Student: The target is dihydrofolate reductase, the enzyme that reduces dihydrofolate to tetrahydrofolate. Its site here spans helices and loops, mixing hydrophobic and charged side chains.

Target sequence: MTFSLIVATTLNNVIGKDNQMPWHLPADLAWFRQNTTGKPVIMGRKTFESIGRPLPKRTNIVLSRQLFEHEGVIWKDSFESAVNFVRDFDEIMLIGGGELFKQYLPKADKLYLTQIQTELDGDTFFPQLNWEEWEIEFDEYRKADEQNRYDCRFLILTRK

Starting minibinder, 64 residues: MIEELKELLEKLSKAKDEVYEVLDVLYEKFDEDKAFELDFYFGQKEFGIKNYLEKELEKAEKEQ

The predicted pose of the binder on its target:
Amino acid sequence: MTFSLIVATTLNNVIGKDNQMPWHLPADLAWFRQNTTGKPVIMGRKTFESIGRPLPKRTNIVLSRQLFEHEGVIWKDSFESAVNFVRDFDEIMLIGGGELFKQYLPKADKLYLTQIQTELDGDTFFPQLNWEEWEIEFDEYRKADEQNRYDCRFLILTRK
Amino acid sequence: MIEELKELLEKLSKAKDEVYEVLDVLYEKFDEDKAFELDFYFGQKEFGIKNYLEKELEKAEKEQ
Repeated sequence: MTFSLIVATTLNNVIGKDNQMPWHLPADLAWFRQNTTGKPVIMGRKTFESIGRPLPKRTNIVLSRQLFEHEGVIWKDSFESAVNFVRDFDEIMLIGGGELFKQYLPKADKLYLTQIQTELDGDTFFPQLNWEEWEIEFDEYRKADEQNRYDCRFLILTRK
Repeated sequence: MIEELKELLEKLSKAKDEVYEVLDVLYEKFDEDKAFELDFYFGQKEFGIKNYLEKELEKAEKEQ
């Protein structure tokens, strides 16, 4: 089983501001959908609240120390219990938020990284990567357009 | 002010339910990729409005 993170960051590692993404990039959302559909997704409670409802066509697990009940969501009170619940899947995806990324990046086998080619102000950050630990398996540069204000570099990294 | 903020939160909740009904039709009968995009960004915007109103309510309750 592969444990993966999926995240979009600015060049200065911002992933959020005021509990929201400080950008509007449909191309990044298409990337997210393409790489998570059919795979279990694990997220913190605040991340689920910002999405608004369960993501379709995938198992949605919310991690919370307190009981969390929502139609279409599997609640778990620990990361280990979440992983055990979906252990039969080939790949599982941690989708946020910042505290979970910081805590579980060291255990990740694979990272789906969108690098947004700008710097923005933010209050939530992705941990600095030690690039020597990672091999680039996919690297696509996408130019900004009418619908996507910033250039994006889409990367898939695997731990060496 | 407190009662008005509570009424706005309830109105937002009802509006959210109606938008989800529309989005469900988009998934079922129209472009599923577009439905996902609209659903996700709607969630982000609704969350922003909800959070702002909840902070104003908390502030108003503390000033009471």

Tutor: Every structure and binding outcome we discuss is computed, not measured.

Student: What would you expect from the first trial, Q44F in the binder's second helix?

Tutor: Expect roughly unchanged binding. Gln44 hydrogen-bonds to target Gln20 and Ser50. Phenylalanine retains backbone bonds to both and lies against target Gln20, Met21, Ser50 and Ile51, perhaps trading polar bonding evenly for packing. The starting sequence remains the working design.

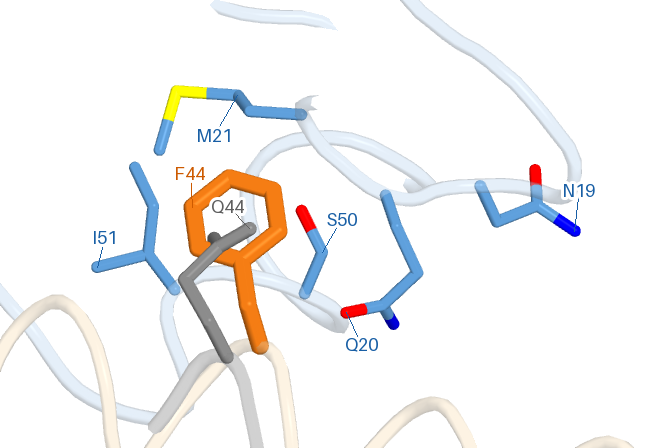
Q44F near target Gln20, Met21, Ser50 and Ile51, with the old side chain gray, the new one orange and target residues blue. These views use one predicted model apiece and draw its polar contacts as dashes; the text follows the consensus of the predictions, so the two can differ.

Student: What happens to binding with G48A, further along that helix?

Tutor: It is predicted to stay put. Glycine and alanine both merely graze target Gln20, and the substitution is not kept.

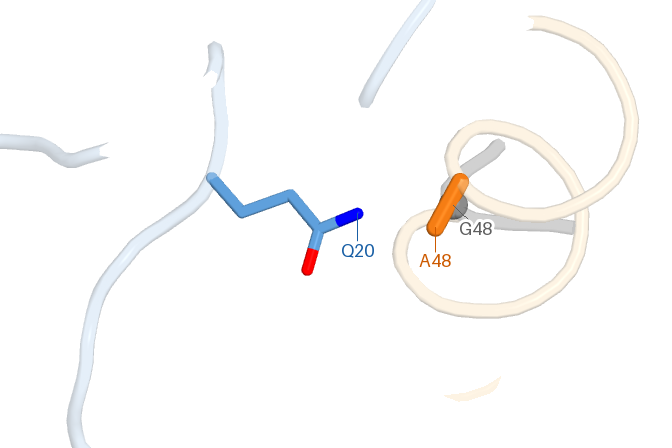
G48A beside target Gln20.

Student: Should E37R/Y41A go into affinity maturation?

Tutor: No; it seems to undermine predicted binding. Arg37 touches target Pro26 and Leu29 as glutamate does. Ala41, however, loses tyrosine's contacts with target His24 and Leu29 and its hydrogen bond to the Leu25 backbone. The missing ring is the likelier cause, though neither substitution is isolated.

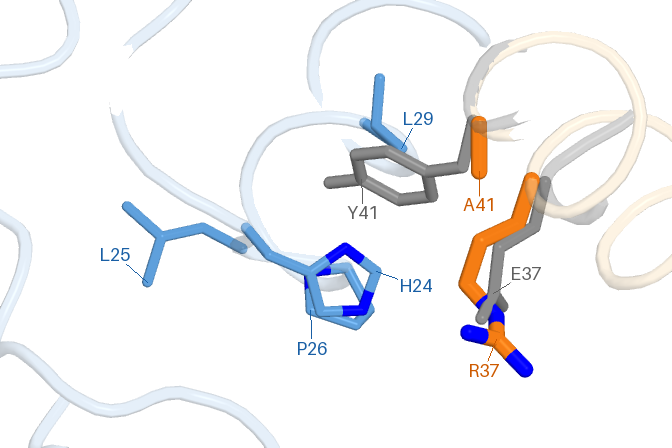
E37R/Y41A with target His24, Leu25, Pro26 and Leu29.

Student: True or false: Y20H/D33E would outperform the working design.

Tutor: True, as modelled, and it becomes the working design. In the first helix, His20 still rests against target Arg53. Tyrosine's hydrogen bond to the target's Gly52 backbone disappears, but binder Lys16 supplies one instead. Binder Glu33 only brushes target Ala30 and Arg33, losing aspartate's salt bridge. The smaller histidine may let Lys16 approach, but the credit belongs to the pair.

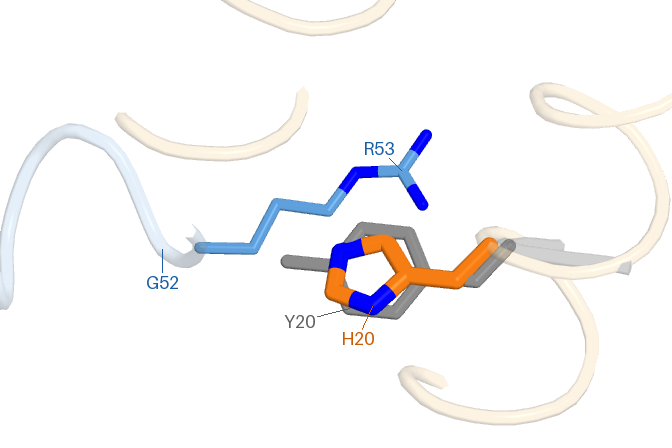
Y20H beside target Gly52 and Arg53.

Student: What would you expect from H20K/L23I/Q44V?

Tutor: Expect much weaker binding. Lys20 still meets target Arg53, and Ile23, like leucine, skims it. Val44 loses the backbone bond to target Ser50, while binder Lys16 leaves target Gly52. Those losses may outweigh added packing by binder Phe36 and Asp39.

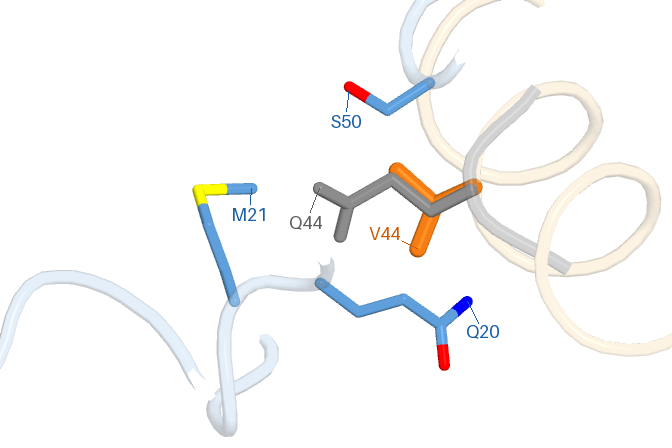
Q44V with target Gln20, Met21 and Ser50.

Student: What happens to binding in the E32Y variant?

Tutor: Predicted binding goes up, so Tyr32 joins the working design. This second-helix position gives up salt bridges to target Arg33 and Lys57 and instead lies against that lysine. Meanwhile, binder Glu33 bridges to target Arg33, and binder Phe36 gains contact with target Leu29. A ring plausibly suits lysine's hydrocarbon stem while the neighboring acid pairs with the arginine.

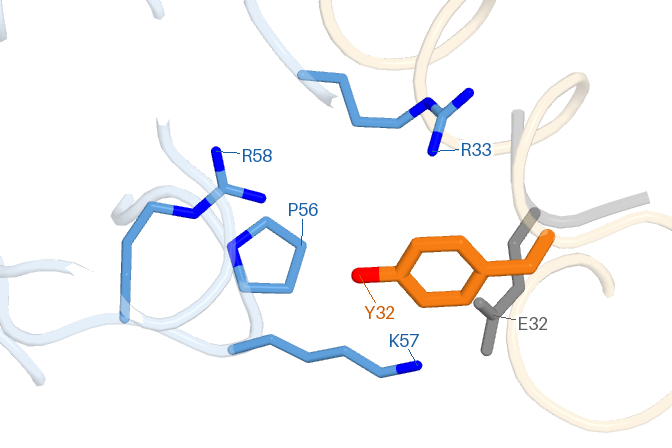
E32Y with target Arg33, Pro56, Lys57 and Arg58.

Student: Should D39Y/Q44Y be carried forward?

Tutor: No; predicted binding falls sharply. Asp39's salt bridge to target Arg53 is sacrificed, along with the glutamine beside target Ser50. Two bulky rings may crowd the interface, but the variant cannot be placed reliably, so its contacts are unknown.

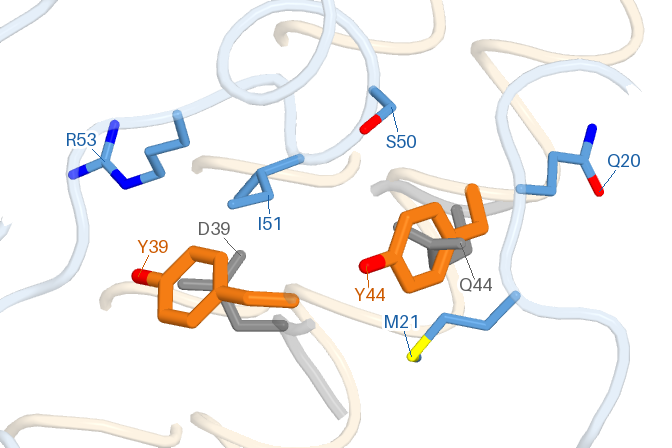
D39Y/Q44Y with target Gln20, Met21, Ser50, Ile51 and Arg53.

Student: True or false: H20S/Y32E/E33D would beat the working design.

Tutor: False; it is predicted to fall far short. Ser20 still touches target Arg53, and both acids form salt bridges. Yet Tyr32's packing is gone, binder Glu37 leaves target Leu29, and binder Phe40 leaves target Ile51. Charge pairing apparently cannot replace that packing.

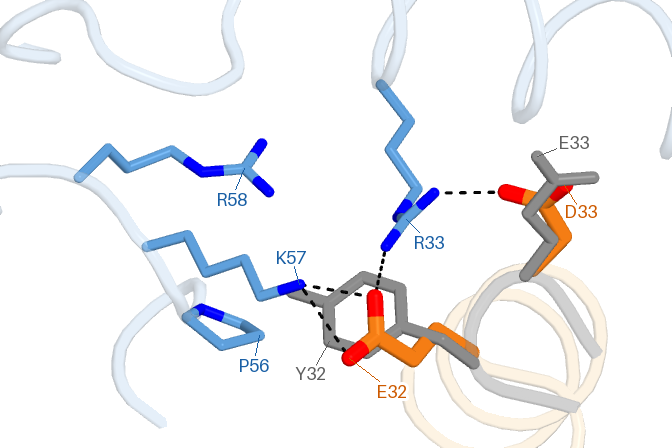
Y32E/E33D with target Arg33, Pro56, Lys57 and Arg58.

Student: What would you expect if Y27F/F36E/F40Q were applied?

Tutor: Expect far weaker binding, with no dependable pose. In the working design, Tyr27 touches target Pro56, while Phe36 and Phe40 cover a hydrophobic patch including target Leu29, Phe32, Ile51 and Leu55. Burying polar groups there is probably costly, although Y27F may contribute too.

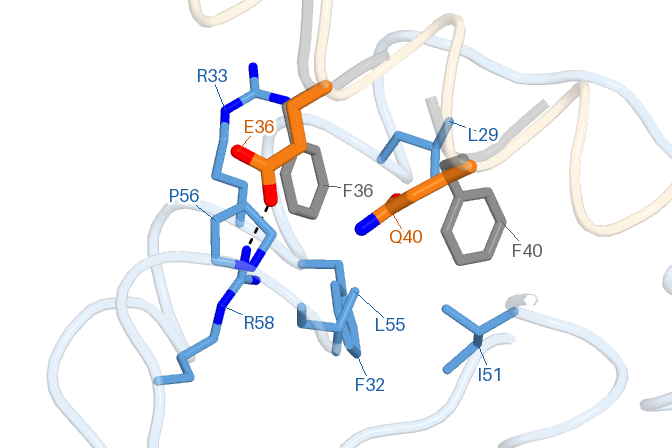
F36E/F40Q with target Leu29, Phe32, Ile51 and Leu55.

Student: What happens to binding with D24Y/Q44D?

Tutor: It drops steeply in the prediction. Asp24, in the first helix, otherwise forms a salt bridge with target Arg53, and Gln44 bonds to the target's Ser50 backbone. The new contacts are uncertain, but losing that bridge or putting charge near target Met21 and Ile51 could each hurt.

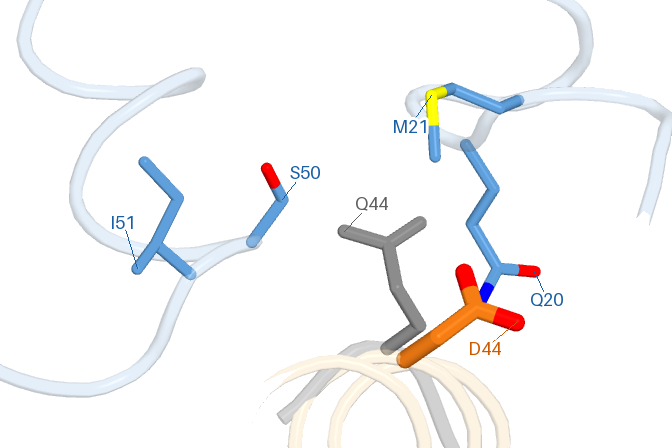
Q44D, laid onto the earlier design's pose, near target Gln20, Met21, Ser50 and Ile51.

Student: Should H20K alone go into affinity maturation?

Tutor: No; it seems to undermine modelled binding severely. Histidine nestles against target Arg53, whereas lysine hardly reaches it, possibly because like charges repel. This substitution could also explain much of the H20K/L23I/Q44V result.

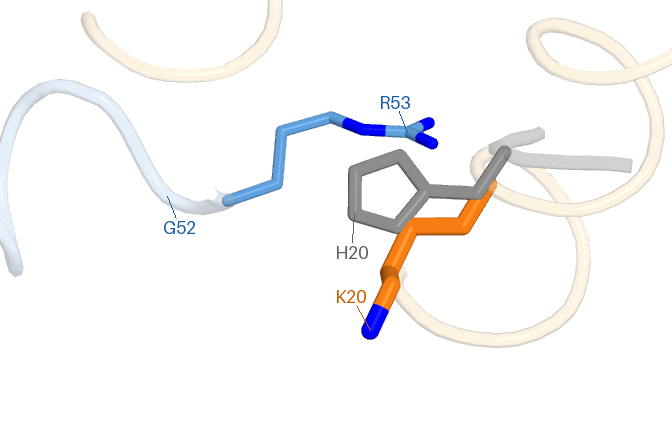
H20K beside target Gly52 and Arg53.

Student: True or false: H20Y/Y32E would outperform the working design.

Tutor: False; expect it to underperform. These reversions restore Tyr20's bond to target Gly52 and Glu32's salt bridges. However, binder Lys16 loses its own bond to that glycine, and binder Glu33 loses target Arg33. The restored contacts seem to displace others rather than add to them.

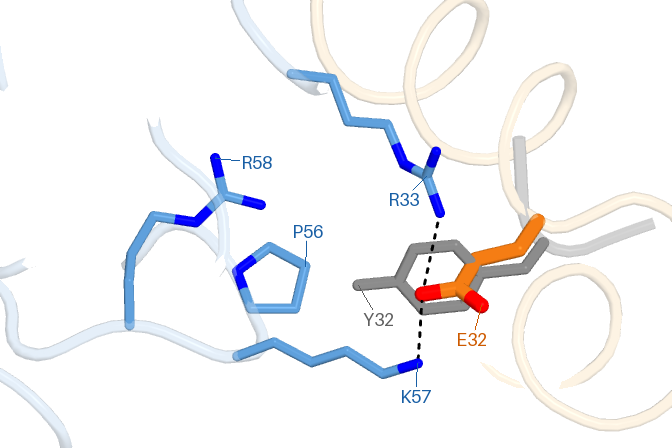
Y32E with target Arg33, Pro56, Lys57 and Arg58.

Student: What would you expect from L23I/F40M/Q44F?

Tutor: Expect stronger binding; all three enter the working design. Ile23 remains marginal to target Arg53. Met40 keeps target Leu29 and Ile51 but exchanges Met21 for Leu55, while Phe44 covers target Met21, Ser50 and Ile51 and makes two backbone bonds. Since Q44F alone looks neutral in the starting design, flexible methionine may accommodate the ring, but no trial isolates that effect.

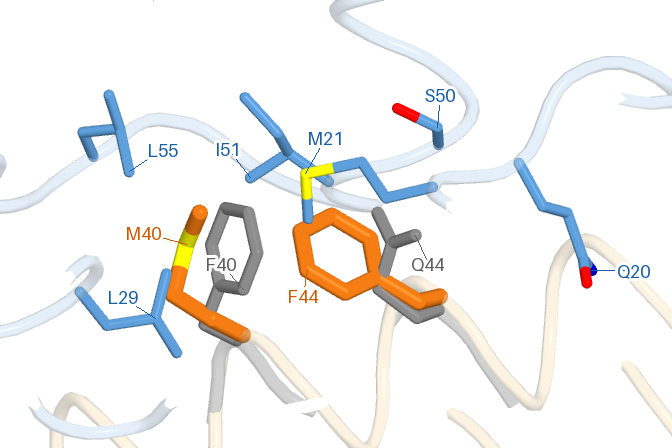
F40M/Q44F with target Met21, Leu29, Ser50, Ile51 and Leu55.

Student: What happens to binding in the I23R variant?

Tutor: Computed binding goes far down, leaving no trustworthy pose. Ile23's faint contact with target Arg53 does not explain that, though placing another positive charge beside it might.

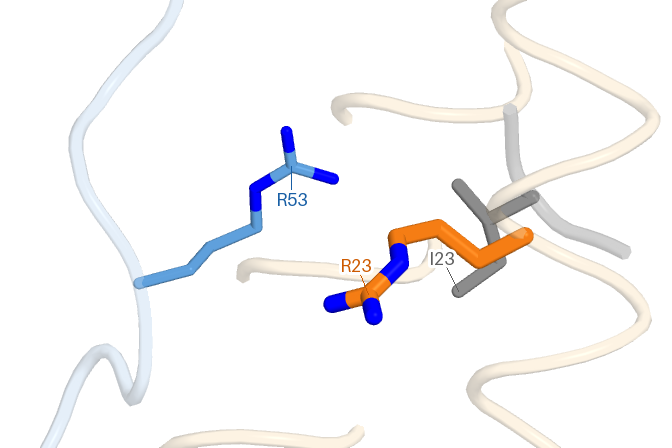
I23R beside target Arg53.

Student: Should D24W/Y27T/Y32D be adopted?

Tutor: No; expected binding is much weaker. These substitutions remove the acid paired with target Arg53 and the rings against target Pro56, Arg33 and Lys57. With the new arrangement unresolved, no single loss can be blamed.

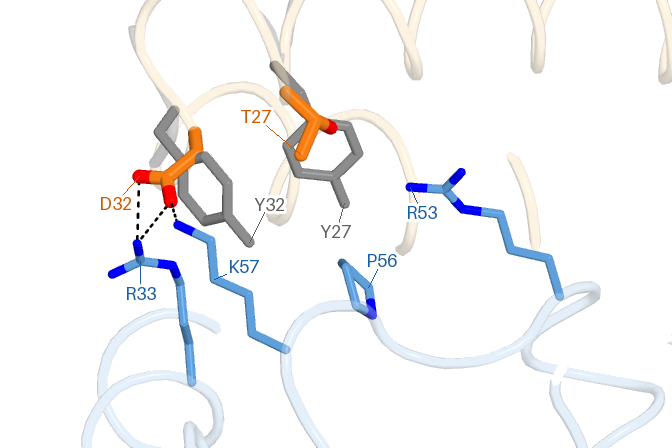
Y27T/Y32D with target Arg33, Arg53, Pro56 and Lys57.

Student: True or false: H20D/E33W/Y41I would bind better than the working design.

Tutor: False; it is predicted to do far worse. His20 normally meets target Arg53, Glu33 pairs with target Arg33, and Tyr41 bonds to the target's Leu25 backbone, which isoleucine's side chain cannot do. No reliable placement emerges to show which loss matters most.

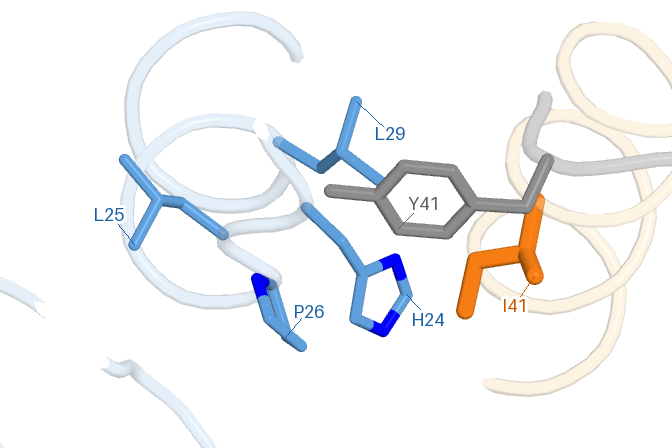
Y41I with target His24, Leu25, Pro26 and Leu29.

Student: What would you expect from D24P/F47I?

Tutor: Expect much weaker binding, again without a credible pose. Proline removes Asp24's bridge to target Arg53 and may distort the first helix. Isoleucine replaces the second-helix ring lying against target Asn19, Glu49 and Ser50. Either could be responsible.

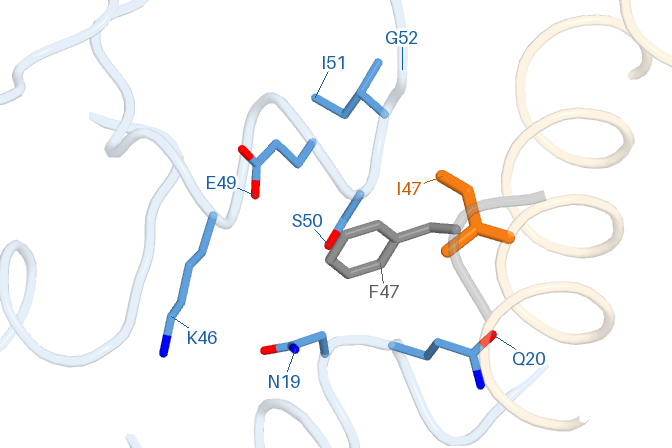
F47I near target Asn19, Glu49 and Ser50.

Student: Which design comes out best overall?

Tutor: The one carrying Y20H/L23I/E32Y/D33E/F40M/Q44F. Its interface is confidently modelled, and its predicted binding is far better than the starting design's.

Final sequence: MIEELKELLEKLSKAKDEVHEVIDVLYEKFDYEKAFELDMYFGFKEFGIKNYLEKELEKAEKEQ

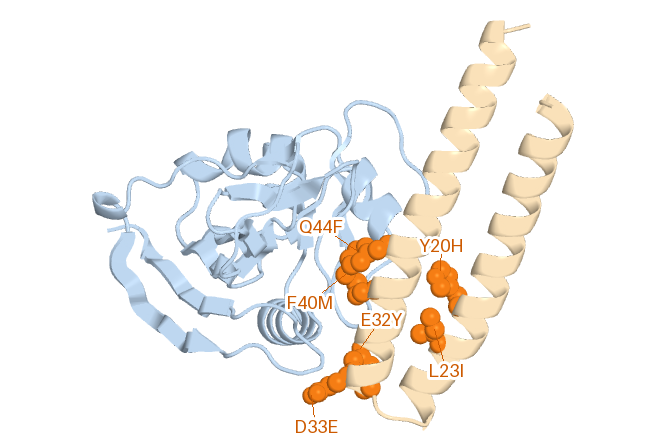
The final complex, with the target pale blue, the binder pale orange and side chains that differ from the start as orange spheres.

Student: So what does this target want from a binder?

Tutor: The predictions favor a hydrophobic face on the second helix, with Phe36, Met40 and Phe44 covering target Met21, Leu29, Phe32, Ile51 and Leu55. Binder aromatics flank it: Tyr27 on target Pro56, Tyr32 along target Lys57, Tyr41 bonded to the target's Leu25 backbone, and Phe47 by target Glu49.

They also favor acids facing the target's arginines: Asp24 and Asp39 for Arg53, and Glu33 for Arg33. Binder His20 rests on target Arg53, with binder Lys16 bonding to the adjacent backbone.

Avoid positive side chains at binder positions 20 and 23, where single substitutions give the clearest warnings. Combined substitutions also argue, less directly, against making the hydrophobic face polar, shrinking the flanking rings or removing the acids around target Arg53.